The starting design was an 88-residue helical minibinder, modelled against a YchJ-like middle NTF2-like domain-containing protein from Arachnia propionica.

Target: MSEACHCDTGRPFDRCCGPILDGSRPAATALALMRSRYTAYVLRDEAYLLASWYPETRPERIDFGGARWTGLVVKDRTDGRAWDRAGSVGLVAHYEEDGEARVLQEVSYFIQEDQRWYYLEGVHGPFGAE

Starting design: SKILKRYLSYKSDIKSLEKNNSKKLSKPKRKELVRQAKAVIKRLNKYIKYAKKYPIMSEKEIDDKFDDPEFIEQAEEVIKKLKKAIKQ

Predicted starting complex, target first:
């Protein structure tokens, strides 16, 4: 039986992020790209992370550090549909580091160029005034 | 700053064709927006093809707030609206 996808959709990996990560199918939305990139962080798939990063903002390498990603919660999204050219996703990612549970809050920005979605940049911080 | 400006310009590109104000567009501006709309149609047809072959985002059990289980239907409606706008 296939394992549940790391991106927390409740679906098997091979029916969620797997086909996107292996190139069988493009991410059609910013949200789909975001989920695939989170899964790539869990799997430490540097090649996919760099390839899906917008070239002008792409780092030379990915520093995975000591973080072990343990969960993803999608809080909000703006635009990012297949017919949009831009979109954003607000997320909370849970991880362990140095034996302690931690949380990352980010608004990730995406653009679609040349028929591909790319991760553009992220802004860290609490979502809204809550 | 250059990247943020590109991001913001992408959010506004197609709205002029979706509004009833298309008759106020200059001829060169309308021509450019029609070209962009045709590119969207081509792109959506590509995504529809892949979604039918490898269905992952149209599953009913995926969280509907952040995933679109009706992707193909919504994309086809957008294609229909864009084709109508191009002919105006």
């Amino acid at each position: 039986m296939s394992e549940a996808c790391h991106c927390d959709t409740g679906r098997p990996f091979d029916r969620c992020c797997g086909p996107i990560l292996d190139g069988s199918r493009p991410a059609a939305t910013a949200l789909a790209l975001m989920r695939s990139r989170y899964t790539a962080y869990v799997l430490r798939d540097e090649a996919y992370l760099l390839a899906s990063w917008y070239p002008e903002t792409r780092p030379e390498r990915i520093d995975f550090g000591g973080a072990r990603w343990t969960g993803l919660v999608v809080k909000d999204r703006t635009d990012g549909r297949a017919w949009d050219r831009a979109g954003s996703v607000g997320l909370v990612a849970h991880y362990e580091e140095d034996g302690e549970a931690r949380v990352l809050q980010e608004v990730s920005y995406f653009i679609q160029e040349d028929q591909r979605w790319y991760y553009l940049e992220g802004v860290h911080g609490p979502f809204g005034a809550e | 700053s250059k990247i943020l400006k590109r991001y913001l310009s992408y959010k506004s590109d197609i709205k002029s064709l979706e509004k009833n104000n298309s008759k106020k567009l200059s001829k060169p501006k309308r021509k450019e927006l029609v070209r962009q709309a045709k590119a969207v149609i081509k792109r959506l047809n590509k995504y529809i093809k892949y979604a039918k072959k490898y269905p992952i985002m149209s599953e009913k059990e995926i969280d509907d707030k952040f995933d679109d289980p009706e992707f193909i239907e919504q994309a086809e409606e957008v294609i229909k609206k864009l084709k109508k706008a191009i002919k105006q």

The binder's N-terminal segment lay across the target's strands, while helices 3 and 5 gathered around the target's loop residues A82 and W83. Every structure here, and every rise, fall or lack of change in affinity, was computed rather than measured. Residues belong to the binder unless marked as the target's, and the parent is the best design at each point.

## K46E and F66K

Combining K46E in helix 3 with F66K in helix 4 gave a large predicted loss. The original residues had only grazed target Q115 and R35, respectively. The variant could not be placed reliably, and such light contacts did not explain why.

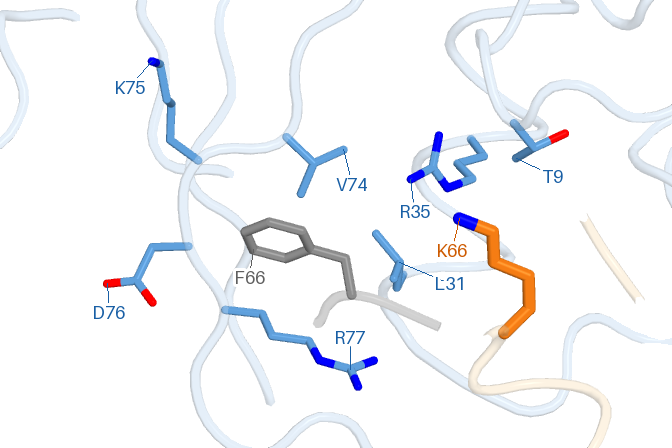
F66K near target L31, R35 and R77, laid onto the parent's pose, with the old side chain gray, the new one orange and target residues blue. In every panel, a dashed line is a polar contact in that particular model; some don't hold up in repeat predictions, and the text doesn't count them.

## V78S

V78S, in helix 5, was strongly disfavored by the calculation. Valine had packed against target W83, and serine left no dependable pose. A small polar side chain was probably a poor cover for the indole ring.

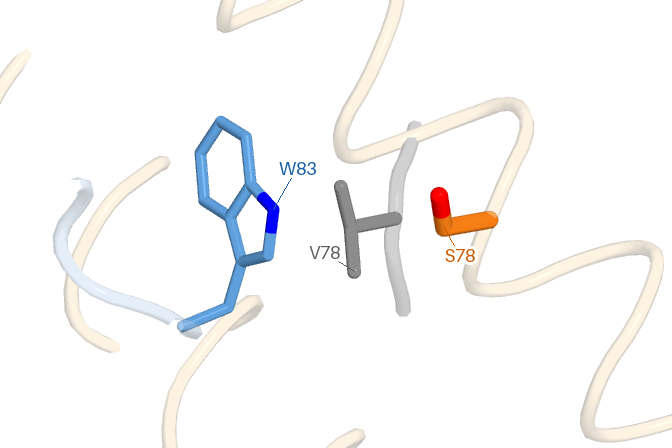
V78S beside target W83.

## R43E

Predicted affinity decreased sharply with R43E in helix 3. Arginine had hydrogen-bonded to target Q112 and the backbone of target A82. Glutamate cannot donate those bonds and brings a negative charge, which may explain why no convincing complex emerged.

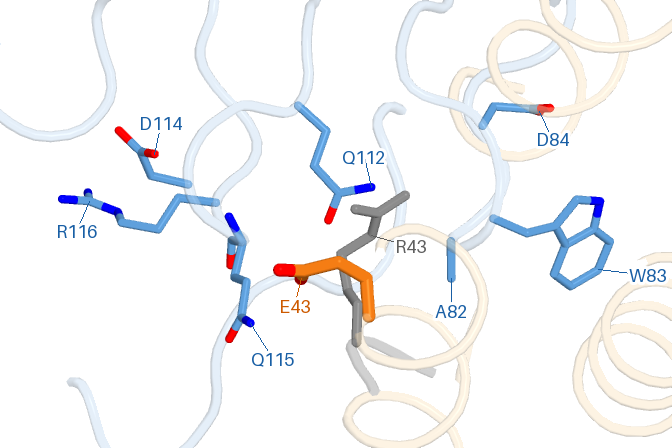
R43E near target A82, Q112 and Q115, laid onto the parent's pose.

## V40T and R43Q

V40T and R43Q, both in helix 3, produced a predicted gain. The pose shifted, and Q43 traded arginine's hydrogen bonds for one to the backbone of target Q115, a bond an amide can donate and glutamate cannot. Position 40 left target W83 and brushed target Q115, while Q36 gained a hydrogen bond to target R85. Neither substitution could be credited alone, and both entered the new parent.

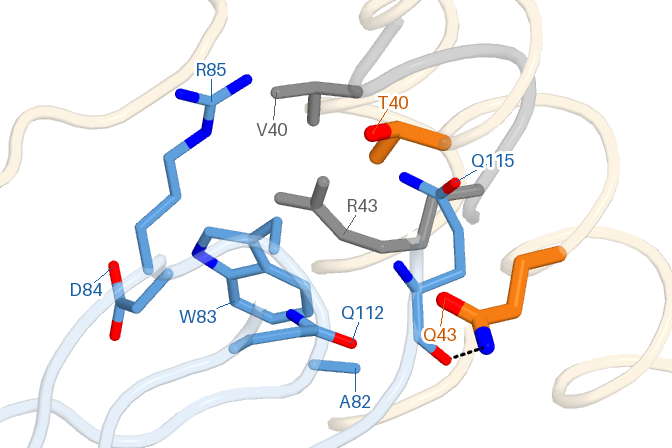
R43Q and V40T with target W83, R85, Q112 and Q115.

## A39V

The calculation disfavored A39V in helix 3. Both side chains packed against target Q115, but Y7 lost target L120 and F66 lost target A28. The branched valine may have nudged the binder away from these contacts.

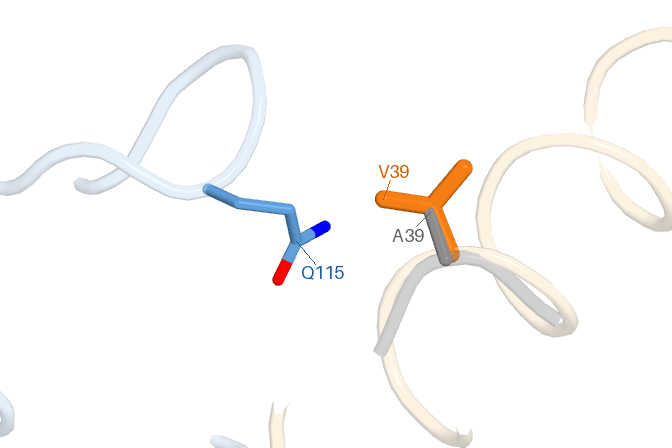
A39V beside target Q115.

## L44Y and D63N

A large predicted loss followed L44Y in helix 3 with D63N in helix 4. L44 had rested on target A82 and W83, whereas D63 had scarcely reached target L31. No reliable pose remained. Crowding by tyrosine was plausible, though the pairing left the cause open.

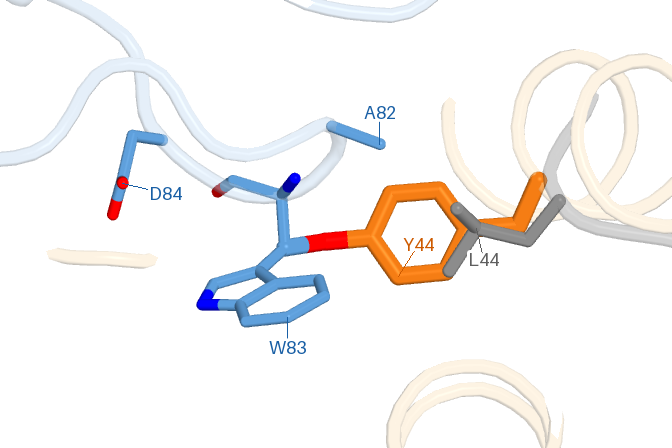
L44Y with target A82, W83 and D84.

## Y50K

Y50K, in helix 3, decreased predicted affinity. Tyrosine had packed against target R25 and hydrogen-bonded to it. Lysine instead put a positive charge beside that arginine, probably turning attraction into repulsion.

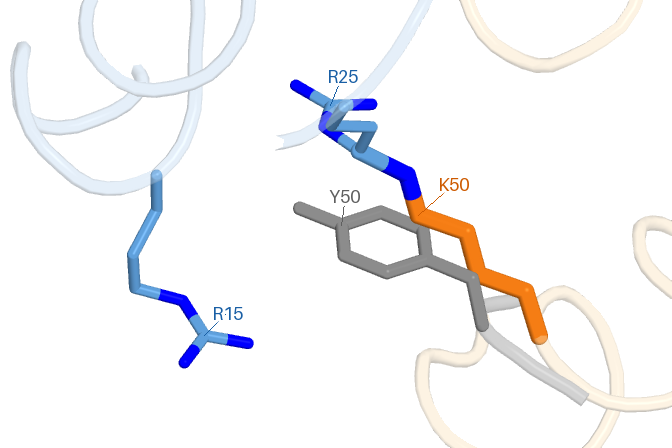
Y50K near target R15 and R25.

## Q43F and Y54K

Q43F with the loop substitution Y54K was heavily disfavored by the calculation. The parent's Q43 bonded to the backbone of target Q115, and its Y54 lay against target R15. Phenylalanine cannot make that bond and lysine could repel the arginine, but without a trustworthy pose neither explanation could be confirmed.

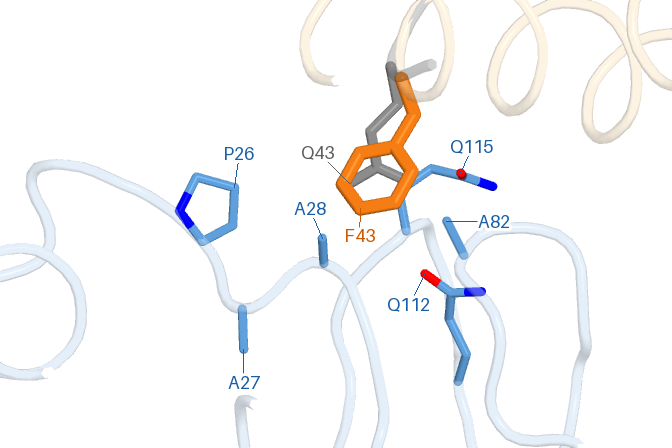
Q43F near target A82, Q112 and Q115.

## R6Q and Q74L

Predicted affinity was essentially unchanged by R6Q in helix 1 and Q74L in helix 5. Position 6 gave up its salt bridge to target E56 and hydrogen bond to target Y54, while leucine kept position 74 against target W83. In the shifted pose, Y7 reached target I111 and E113, perhaps compensating. The parent was retained.

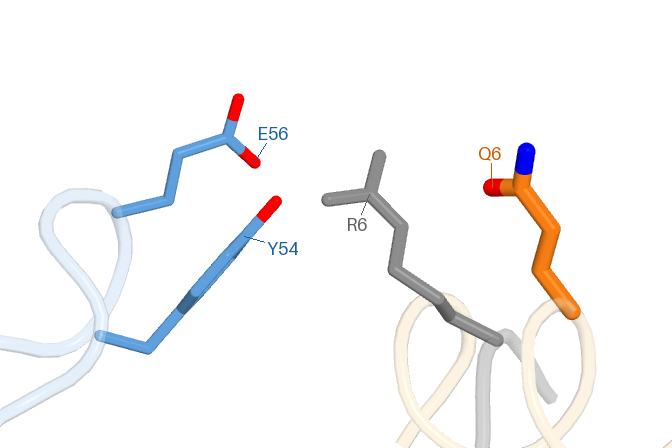
R6Q with target Y54 and E56.

## Y47Q

Y47Q, in helix 3, was neutral in the calculation and was not kept. Tyrosine had covered target P26, A28 and A82, whereas glutamine reached only the A28 part of that patch. The ring's broader coverage was apparently dispensable.

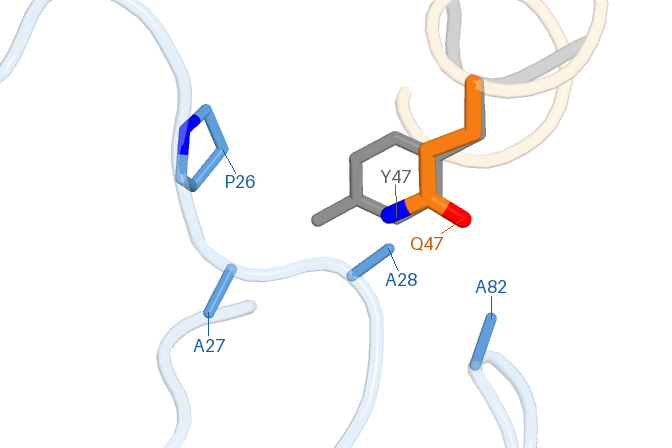
Y47Q with target P26, A28 and A82.

## Q36E and D64K

Pairing Q36E in helix 3 with D64K in helix 4 brought a predicted loss. Position 36 turned its hydrogen bond to target R85 into a salt bridge, but position 64 lost its bridge to target R11. The pose also shifted, taking Y7 off target Y109 and L120. The new charge pair apparently could not offset these changes.

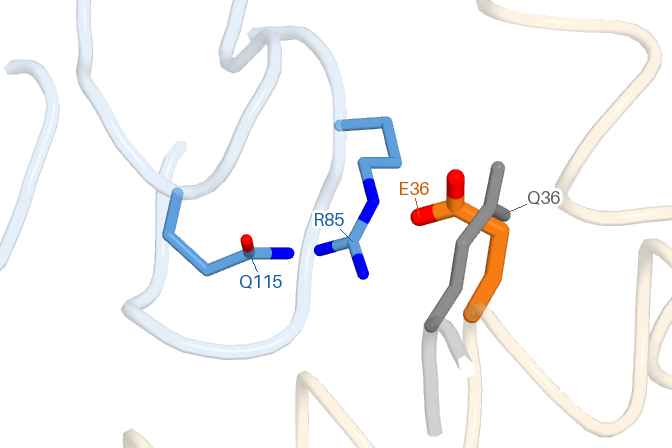
Q36E near target R85 and Q115.

## D13Y and L44T

Predicted affinity fell with D13Y in helix 2 and L44T. Tyrosine replaced a salt bridge to target R85 with packing and a hydrogen bond. The shorter threonine held target W83 but lost target A82, and the pose moved. Either change could have been responsible.

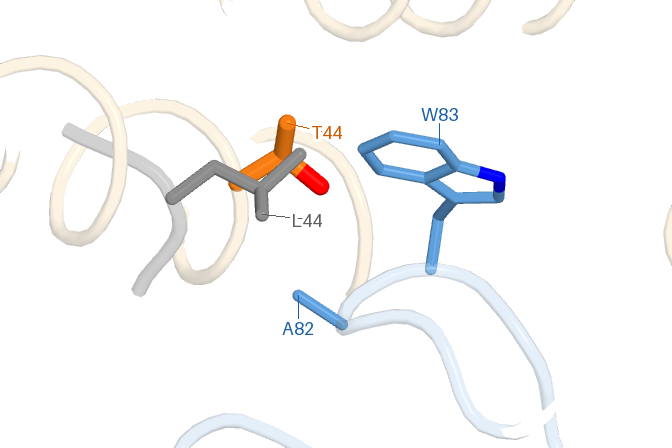
L44T with target A82 and W83.

## L44K

L44K alone caused a large predicted loss. Leucine's packing on target A82 and W83 gave way to a complex that could not be modelled with confidence. Alongside the tyrosine and threonine variants, this suggested a site suited to a medium-sized nonpolar side chain.

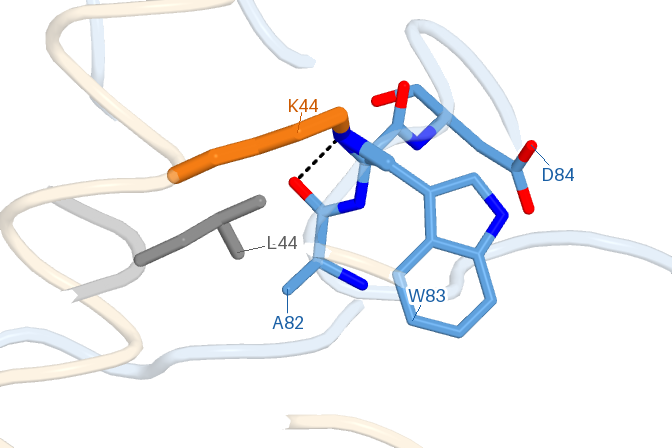
L44K with target A82, W83 and D84.

## K11E and Y54N

K11E in helix 2 with Y54N left predicted affinity about level, and the parent stayed. Position 11 lost its faint contact with target R85, and asparagine only skimmed target R15, where tyrosine had packed. That aromatic contact seemed to contribute little.

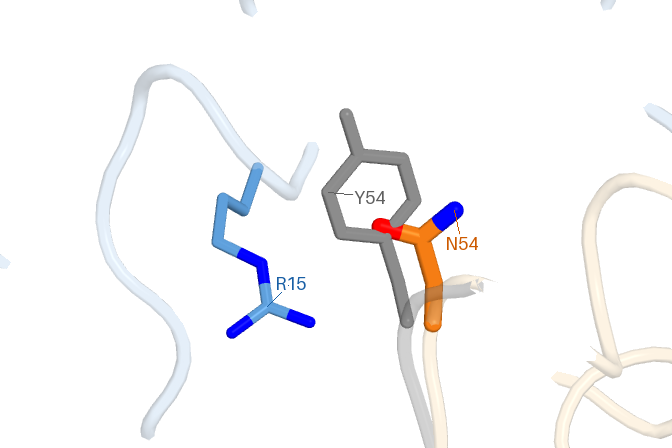
Y54N beside target R15.

## L8P

L8P, in the loop between helices 1 and 2, was favored by the calculation and carried forward. Leucine had made no lasting target contact, and proline merely brushed target R85. Nearby, however, L4 gained target L120, and Y7 moved from target G87 and Y109 to target R85 and I111. Proline restricts the backbone, so it may have helped by positioning its neighbors.

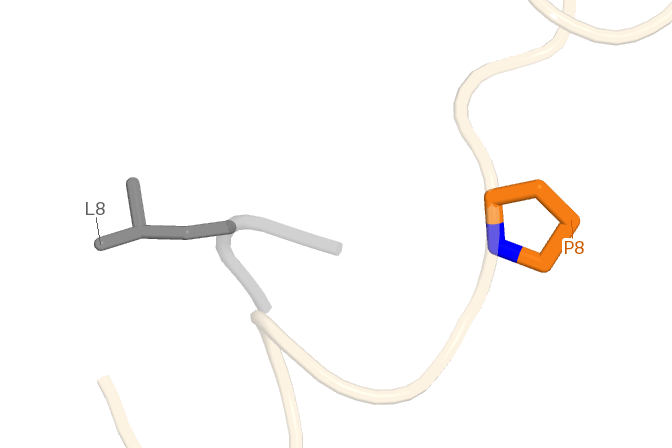
L8P, with the old binder laid onto the new pose and no target residue near enough to draw.

## K11I and F66P

The calculation disfavored K11I together with F66P. Neither residue at position 11 engaged the target steadily, and proline still packed on target A28, as phenylalanine had. Y47 lost target P26, but the contacts offered little explanation. Proline may have strained helix 4.

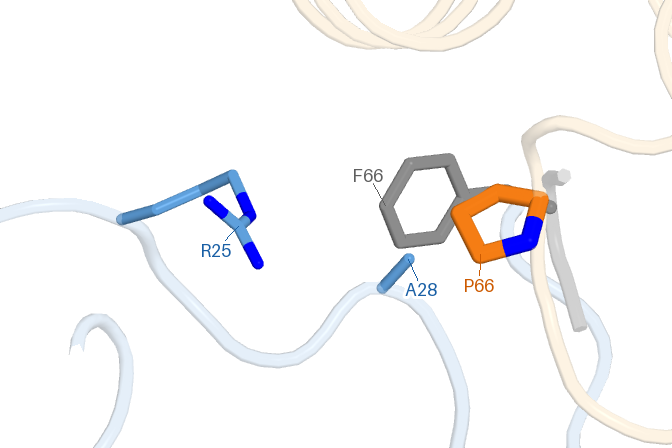
F66P near target R25 and A28.

## K29E and Y54L

Predicted affinity increased with K29E in helix 3 and Y54L, and both passed into the parent. Position 29 stayed clear of the target, and position 54 let go of target R15. Elsewhere, packing appeared between P8 and target R85, T40 and target W83, and D64 and target R11. The benefit seemed indirect and could not be assigned to either substitution.

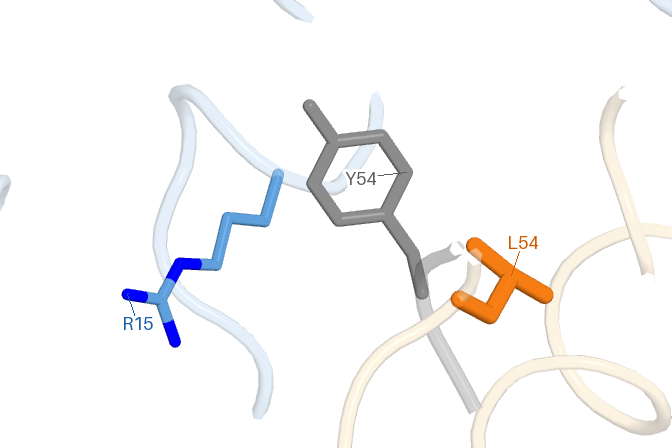
Y54L near target R15.

## P8W

P8W resulted in a predicted loss. Proline had packed on target R85 and bonded to it through the backbone, whereas tryptophan lay on target A86 and G87. Y7 lost target Y54 and R85, and Y10 lost target W83. As with leucine, a larger, less constrained residue seemed to arrange this loop less well.

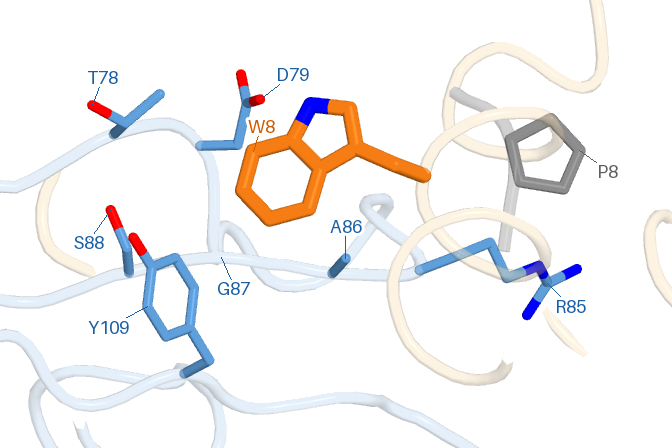
P8W with target R85, A86, G87 and Y109.

## The resulting design

The best design carried L8P, K29E, V40T, R43Q and Y54L. Its interface was confidently modelled, and its predicted affinity was far above that of the start.

Final design: SKILKRYPSYKSDIKSLEKNNSKKLSKPERKELVRQAKATIKQLNKYIKYAKKLPIMSEKEIDDKFDDPEFIEQAEEVIKKLKKAIKQ

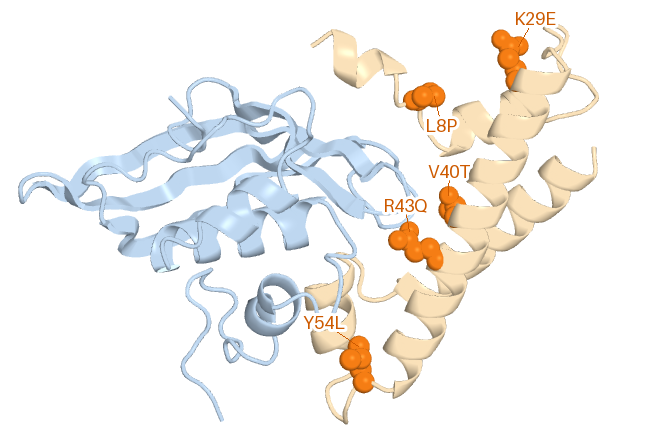
The final complex, with the target pale blue, the binder pale orange and side chains that differ from the start as orange spheres.

The predictions favored nonpolar cover for target W83, above all from L44 and V78, with Y10, T40, F71, Q74 and A75 completing the surround. They also favored proline at position 8, beside the I3, L4 and Y7 patch on the target's strands, and a small residue at position 39. Position 43 did best as a neutral hydrogen-bond donor to the backbone of target Q115, with T40 alongside.

The target's arginines were met by acidic or polar partners: D13 and Q36 for target R85, E61 and D64 for target R11, D67 for target R77, and the aromatic Y50 for target R25. Rings at positions 47 and 54 appeared optional. The calculations argued against lysine at 44 or 50, serine at 78, glutamate at 43, and added bulk at 8 or 39. Replacing F66 was also disfavored, though it was only ever tested alongside another substitution.